# Fitting a helical minibinder to calmodulin-lysine N-methyltransferase

This site on calmodulin-lysine N-methyltransferase from Brassicales posed a problem of mixed chemistry. Leucines and aromatic rings lay among arginines and glutamates, so a binder had to cover greasy surface while accommodating nearby charges.

Target sequence: MDPTSSSSSALRWKILRQALLRRSDSQSQTETKRISRKATQGFNLIPCQVVDSSPQSDKSREASVCYTLPITGSPKLYLTQRVDNCSDLNDFEISNRYNIDNTGLVCQWPSEEVLAYFCKSQPERFRGKRVIELGSGYGLAGLVIAAATEASEVVISDGNPQVVNYIKRNIETNSMAFGGTSVKAMELHWNQHQLSELTNTFDIIVASDCTFFKEFHKDLARTIKMLLKAKKASEALFFSPKRGDSLEKFMKEIKDIGLHYILTENYDAQVWKRHETLVKGDEAWPNYDKNHCYPLLIQITNQI

Starting binder, 73 residues: VTEEELEEMREQFEQNMEEYRELYRIYKRRVANGEMSEEHAAEVKHHFQDVMPDLMYEYIDLFNATMEYRRQQ

A model of the two together, with the target as the first chain:
């Protein structure tokens, strides 16, 4: 149990209620309003802004977000994603009733930006490699790898078919940004029968924030072991906050299935600098909590 | 996890979900009626975004507790 998270939650609810129920004569709420206006949008590592959707897009439910990569000849990436908070709540209710993971549709996970940023900062790591992203959500990291590195192939996967539809749209929208990299969407459930044709095929697996549902840890660990080439150089790069003992339990499953891992806290100087600013109480993320917000890097390899 | 603890977690999550829905319905109505400036509406939307991760954590905790309870049966 995280008492700090619980106290911070009560304050966030109070601020929401006060701001919403306030009339237009708002002289007494300026301090609270200013804090909220800089609400958390993650680590702010990749510049982005909401842009006008195409005419066929439903603006009440979707938005296009333009990401600008800080690389010479900077490609821009356009991601369509859900923005309707009521739809997000229905996805939670469906997940709870039917045991379906809809979390990729519900919110933008800050760990996905960290994964994307890390990968674009190490382009030589991906040169000539076959890459798969697991549990991708809207596909930011996979799209960034395809646009910013010379990977030979990037498969962007999620187990939720609604998420995969967004991935397909986002791949098509950005198809001119990938150069010679082959990019595919894939519906991928973490079970053994689905994986047989993909066994031992990927040089690099990437994932962000996939370990918070403990029920899926064994299947995820098996998926990693089956997909990864049986080579010492092949690796999986997982970015996940601790979230109590969830990450620790996942790392135990990785060890139990015969894989090796290295856990790294400070994997990138810019990400660490941003983390240190946030810990000190940056207004951009006023309720930042390391346990729930800061992804650790878990590098997973075969022990050959 | 006992059955009683699990039901308390479920009740709390469902209450918070319902409050979020009601507040969001009020927000949509006030925006539609012109009762908020664009700046005020944007501020309130950011506050909803700040609360959403709290609901996610409660959902995750409830899901994990539900699976633990089922294994114990």
């Amino acid at each position: 149990m995280d008492p700090t998270s619980s106290s911070s939650s009560a304050l966030r609810w109070k601020i929401l209620r006060q701001a919403l129920l306030r009339r237009s004569d708002s002289q007494s709420q300026t301090e609270t309003k200013r804090i909220s206006r800089k609400a958390t949008q993650g680590f702010n590592l990749i510049p982005c802004q909401v842009v006008d959707s195409s005419p066929q897009s439903d603006k009440s439910r979707e938005a296009s977000v333009c990401y600008t990569l800080p690389i010479t000849g900077s490609p821009k990436l356009y991601l369509t994603q859900r923005v309707d908070n009521c739809s997000d709540l229905n996805d939670f209710e469906i997940s709870n009733r039917y045991n379906i993971d809809n979390t990729g549709l519900v919110c933008q996970w800050p760990s996905e930006e960290v994964l994307a940023y890390f990968c674009k900062s190490q382009p030589e790591r991906f040169r000539g490699k076959r890459v798969i992203e697991l549990g991708s959500g809207y596909g930011l990291a996979g799209l960034v790898i395809a646009a910013a590195t010379e990977a030979s192939e990037v498969v962007i996967s999620d187990g939720n078919p609604q998420v995969v539809n967004y991935i397909k749209r986002n791949i098509e929208t950005n198809s001119m940004a990938f150069g010679g990299t082959s990019v595919k969407a894939m519906e991928l459930h973490w079970n053994q029968h689905q994986l047989s044709e993909l066994t031992n095929t990927f040089d690099i697996i990437v994932a962000s924030d996939c370990t918070f549902f403990k029920e899926f840890h064994k299947d995820l660990a098996r998926t990693i072991k089956m997909l990864l080439k049986a080579k010492k150089a092949s690796e999986a790069l997982f970015f996940s906050p601790k979230r109590g003992d969830s990450l620790e339990k996942f790392m135990k499953e990785i060890k139990d299935i015969g894989l090796h891992y290295i856990l790294t806290e400070n994997y990138d100087a810019q990400v660490w600098k941003r983390h240190e600013t946030l810990v000190k109480g940056d207004e951009a993320w006023p309720n930042y909590d390391k346990n729930h917000c800061y992804p650790l890097l878990i590098q997973i390899t075969n022990q050959i | 996890v006992t059955e009683e603890e699990l039901e308390e977690m479920r009740e709390q999550f469902e209450q918070n979900m319902e409050e979020y829905r009601e507040l969001y319905r009020i927000y949509k109505r006030r925006v539609a009626n012109g009762e908020m400036s664009e700046e005020h509406a944007a501020e309130v939307k950011h506050h909803f975004q700040d609360v959403m991760p709290d609901l996610m954590y409660e959902y995750i905790d409830l899901f994990n507790a539900t699976m633990e309870y089922r294994r114990q049966q």

All structures and outcomes described here were computed, not measured. Mutated residues always belong to the binder, and their contact partners to the target.

## E43Q and L55K

In the binder's second helix, Glu43 formed a salt bridge with target Arg22, and Leu55 rested against Trp13. Predicted affinity fell sharply, leaving the starting design as the incumbent, or best so far. The variant could not be placed reliably. Losing an ion pair or burying a lysine may have been responsible.

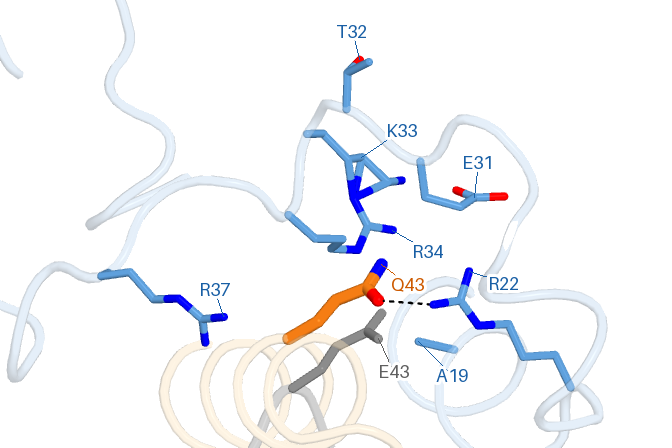
E43Q near target Ala19 and Arg22, with the old side chain gray, the new one orange and target residues blue. Each close-up shows one of several predicted models, with close polar atoms joined by dashes; only those that persist from model to model count as bonds in the text.

## R30L and N64L

Both original residues hydrogen-bonded to target backbone, Arg30 at Leu20 and Arg22, and Asn64 at Phe212 and Lys214. By the model, this variant was less likely to bind. No dependable binding arrangement emerged, perhaps because leucine side chains cannot supply those bonds.

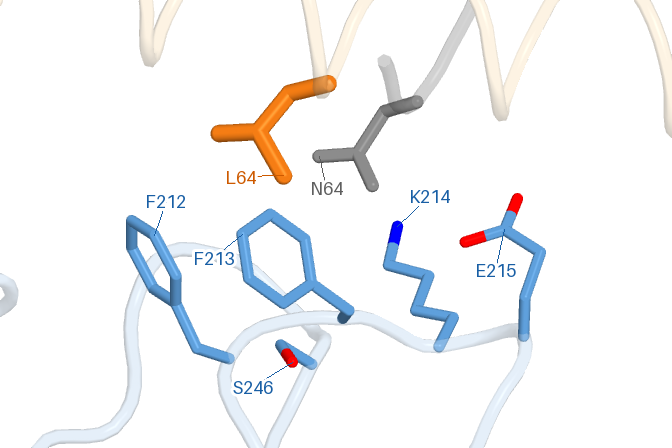
N64L beside target Phe212, Phe213 and Lys214.

## L62Y and F63T

Leu62 grazed target Asn96, while Phe63 lay against Phe213. Predicted affinity was about unchanged, and the incumbent stayed. Tyr62 found no lasting partner, and binder Arg71 lost its salt bridge to Glu215. Thr63 still reached Phe213, suggesting that a ring was optional there.

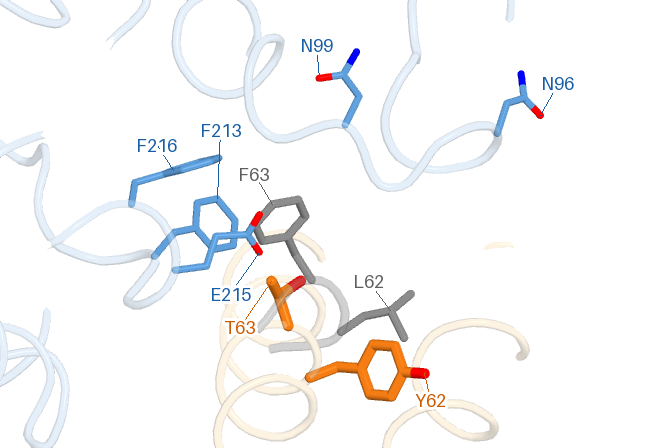
L62Y and F63T near target Asn96 and Phe213.

## H47W and N64Y

His47 touched target Ile15 and Leu16, and Asn64 bonded to the backbone of Phe212 and Lys214. Predicted affinity was lower. Trp47 added Arg12, Thr32 and Ser36, but Tyr64 lost the Lys214 bond and the binder shifted. Tyrosine may have been too bulky for that target loop, though neither mutation was tested alone.

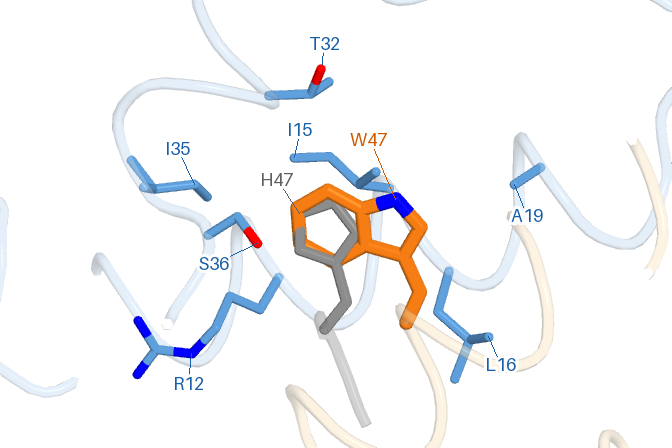
H47W among target Arg12, Ile15, Leu16 and Thr32.

## K45S and R71H

Lys45 brushed target Val83, and Arg71, near the binder's end, formed a salt bridge with Glu215. Predicted affinity rose greatly, and this variant became the incumbent. Ser45 had no consistent contact, while His71 hydrogen-bonded to Glu215. These contacts did not explain so large a gain.

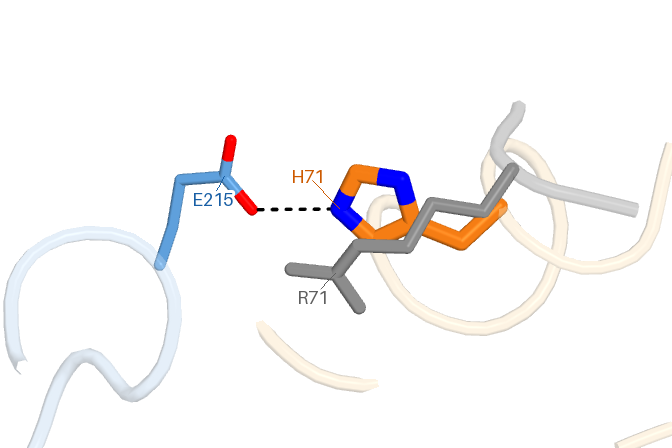
R71H beside target Glu215.

## H46F and M52L

In the incumbent, His46 skimmed target Ser36 and Lys38, while Met52 sat against Phe92 and Val106. The model made this variant more likely to bind, and both mutations were kept. Phe46 met Pro286, Leu52 made only light contact, and binder Asp50 gained Arg12 packing and a backbone hydrogen bond to Asn287. Aromatic rings pack well against proline, which may have contributed.

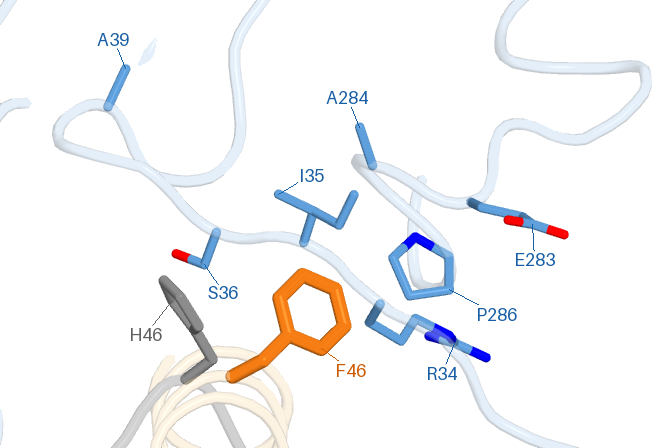
H46F near target Ile35, Ala284 and Pro286.

## H47W and D50I

His47 lay on target Ile15 and Leu16, while Asp50 touched Arg12 and hydrogen-bonded to Gln41 and Asn287. Predicted affinity rose, giving a new incumbent. Trp47 added Arg12 and Pro286. Ile50 gave up Gln41 but kept the backbone bond and nestled against Arg12, Pro286 and Asn287. Together they probably buried more nonpolar surface.

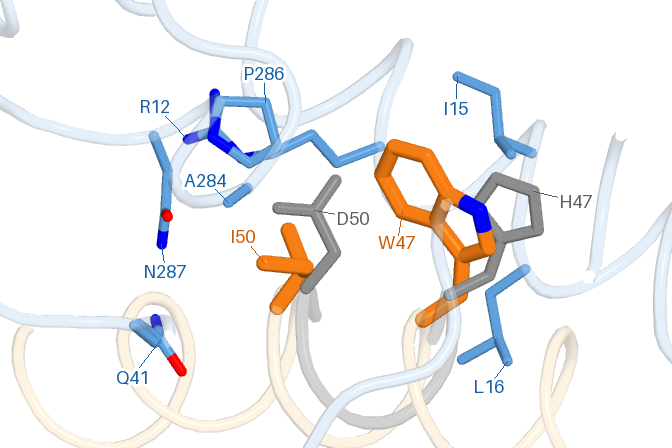
H47W and D50I among target Arg12, Leu16, Pro286 and Asn287.

## F48S and Q49S

Phe48 covered target Leu16, and Gln49 scarcely reached Gln41. With two serines, predicted affinity fell. Ser49 gained a hydrogen bond to Gln41, but Ser48 only grazed Leu16. The new bond probably could not repay the lost hydrophobic packing.

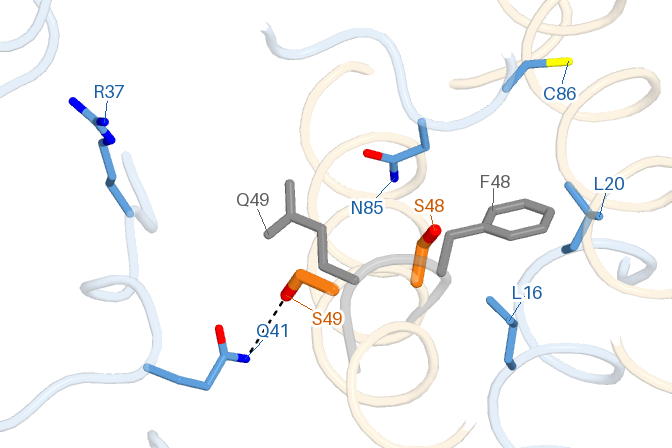
F48S and Q49S near target Leu16 and Gln41.

## W47M and I50V

Trp47 spanned target Arg12, Ile15, Leu16 and Pro286, while Ile50 met Arg12, Pro286 and Asn287. Predicted affinity came out lower. Met47 retained only Ile15 and Leu16, Val50 stopped packing against Asn287, and binder Phe46 lost Pro286. Thinner coverage of that target loop was a possible cause.

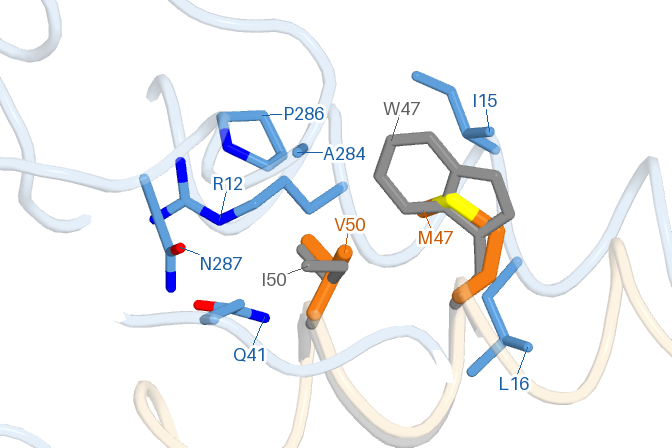
W47M and I50V beside target Arg12, Ile15 and Pro286.

## I26E and F63R

Ile26, in the first helix, touched target Leu20, and Phe63 touched Asn99 and Phe213. Predicted affinity held roughly level, so neither mutation was kept. Glu26 still met Leu20. Arg63 retained Phe213, hydrogen-bonded to Asn99 and paired with Glu215, while binder His71 lost its Glu215 bond. Gains and losses may have cancelled.

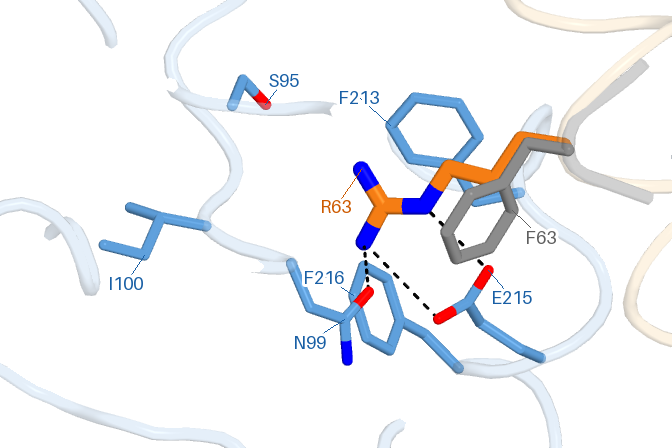
F63R among target Asn99, Phe213 and Glu215.

## E19R and Y20L

Glu19 and Tyr20 both leaned on target Trp13, with Glu19 also pairing with Arg17 and Tyr20 reaching Leu89. The variant was less likely to bind, by the model. Both replacements kept only Trp13. Plausible costs were the positive charge placed near Arg17 and leucine's shorter reach.

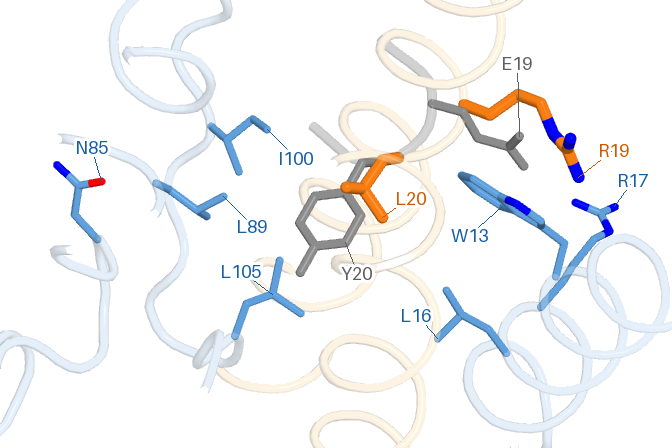
E19R and Y20L near target Trp13, Arg17 and Leu89.

## Y20V and H40R

Tyr20 bridged target Trp13 and Leu89, while His40 touched Arg22 and bonded to the Ala19 backbone. Predicted affinity fell. Val20 lost Leu89. Arg40 added bonds to target backbone and a salt bridge with Asp25, but sat close to positively charged Arg22. Repulsion or lost packing may have outweighed the new bonds.

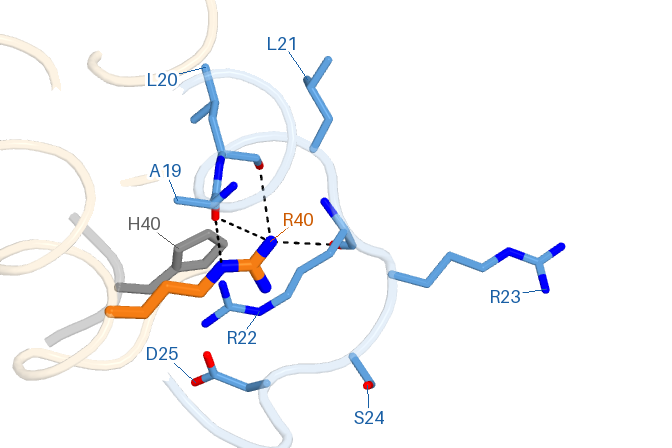
H40R beside target Ala19, Arg22 and Asp25.

## Y27I and E39V

Tyr27 rested on target Leu20, and Glu39 lightly touched Thr32. This pair had lower predicted affinity than the incumbent. Ile27 kept Leu20 and Val39 settled against Thr32, but binder Met36 lost Leu20. Removing the ring may have loosened the cluster around that leucine.

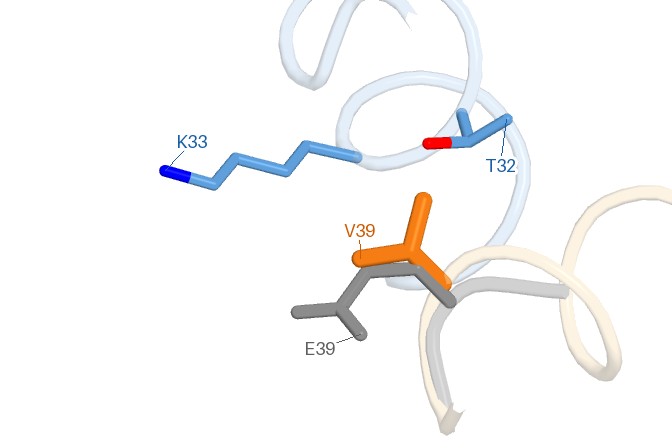
E39V near target Thr32 and Lys33.

## Y20I and F46E

Tyr20 contacted target Trp13 and Leu89, and Phe46 lay among Ile35, Ala284 and Pro286. By the model, the variant was far less likely to bind. Ile20 kept both partners, although binder Met17 lost Leu89, and Glu46 merely brushed Arg34 and Thr40. A carboxylate probably suited the ring's nonpolar patch poorly, but Ile20 could have shared the blame.

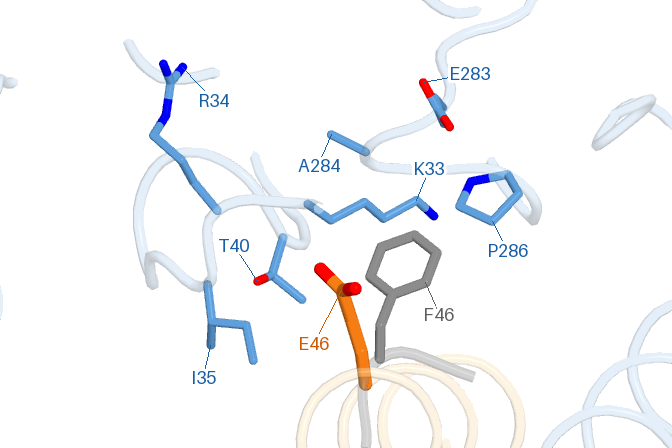
F46E with target Arg34, Ile35, Ala284 and Pro286.

## W47R and I50V

Trp47 and Ile50 shared target Arg12 and Pro286, with Trp47 also covering Ile15 and Leu16. Predicted affinity remained about the same, and the incumbent stood. Arg47 kept only Ile15 and Leu16, as methionine had, while Val50 behaved as before. With valine common to both variants, arginine was the better tolerated replacement. Its own contacts did not explain why, though binder Phe46 kept Pro286 this time.

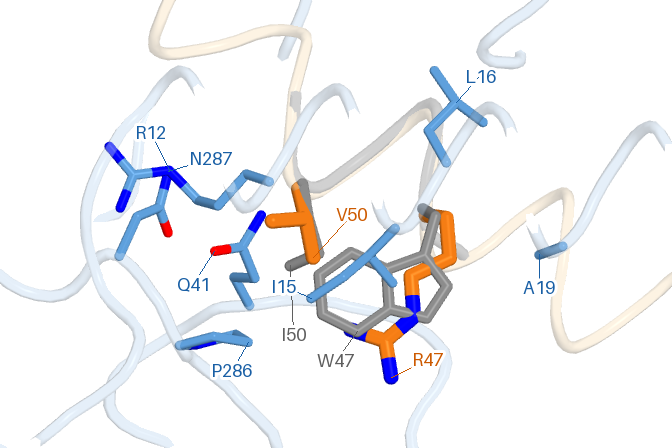
W47R and I50V near target Ile15, Leu16 and Pro286.

## F46D and W47S

Phe46 and Trp47 together covered target Arg12, Ile15, Leu16, Ile35, Ala284 and Pro286. On their replacement, predicted affinity fell. Asp46 hardly reached Ile35, and Ser47 retained only Leu16. Short polar side chains probably left too much of this surface uncovered.

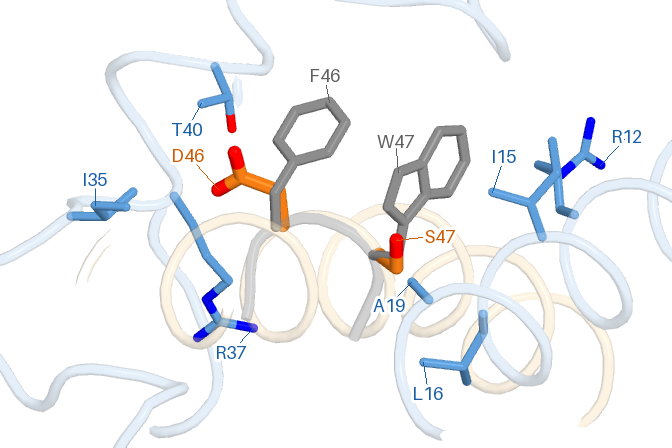
F46D and W47S near target Ile15, Leu16 and Ile35.

## The resulting design

The best design carried K45S, H46F, H47W, D50I, M52L and R71H. Its interface was modelled with confidence, and its predicted affinity was far higher than the starting design's.

Final sequence: VTEEELEEMREQFEQNMEEYRELYRIYKRRVANGEMSEEHAAEVSFWFQIVLPDLMYEYIDLFNATMEYRHQQ

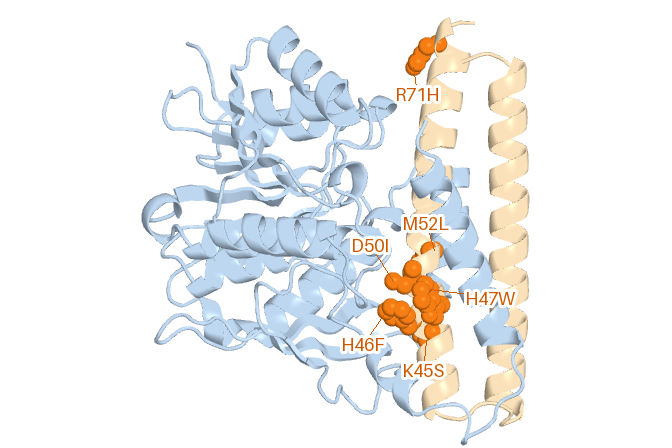
The final complex, with the target pale blue, the binder pale orange and the mutated side chains as orange spheres.

## What this target wants

The predictions favored nonpolar coverage from the middle of the binder's second helix: aromatic Phe46 and branched Ile50 against target Pro286, Phe48 over Leu16, and tryptophan or arginine at 47. In the first helix, they favored Tyr20 between target Trp13 and Leu89, and Tyr27 on Leu20.

Around this core, they favored matched polar groups: binder Glu19 and Glu43 facing target arginines, and binder Arg30, His40 and Asn64 bonding to target backbone. Ser45 with His71 was strongly favored for unclear reasons, while binder position 63 tolerated varied chemistry.

The predictions argued against acids at binder position 46, serine at 47 or 48, aliphatic replacements at 20, positive charges at 19, 40 or 55, and leucine or tyrosine at 64. Because mutations came in pairs, most of these single-position preferences remained inferences.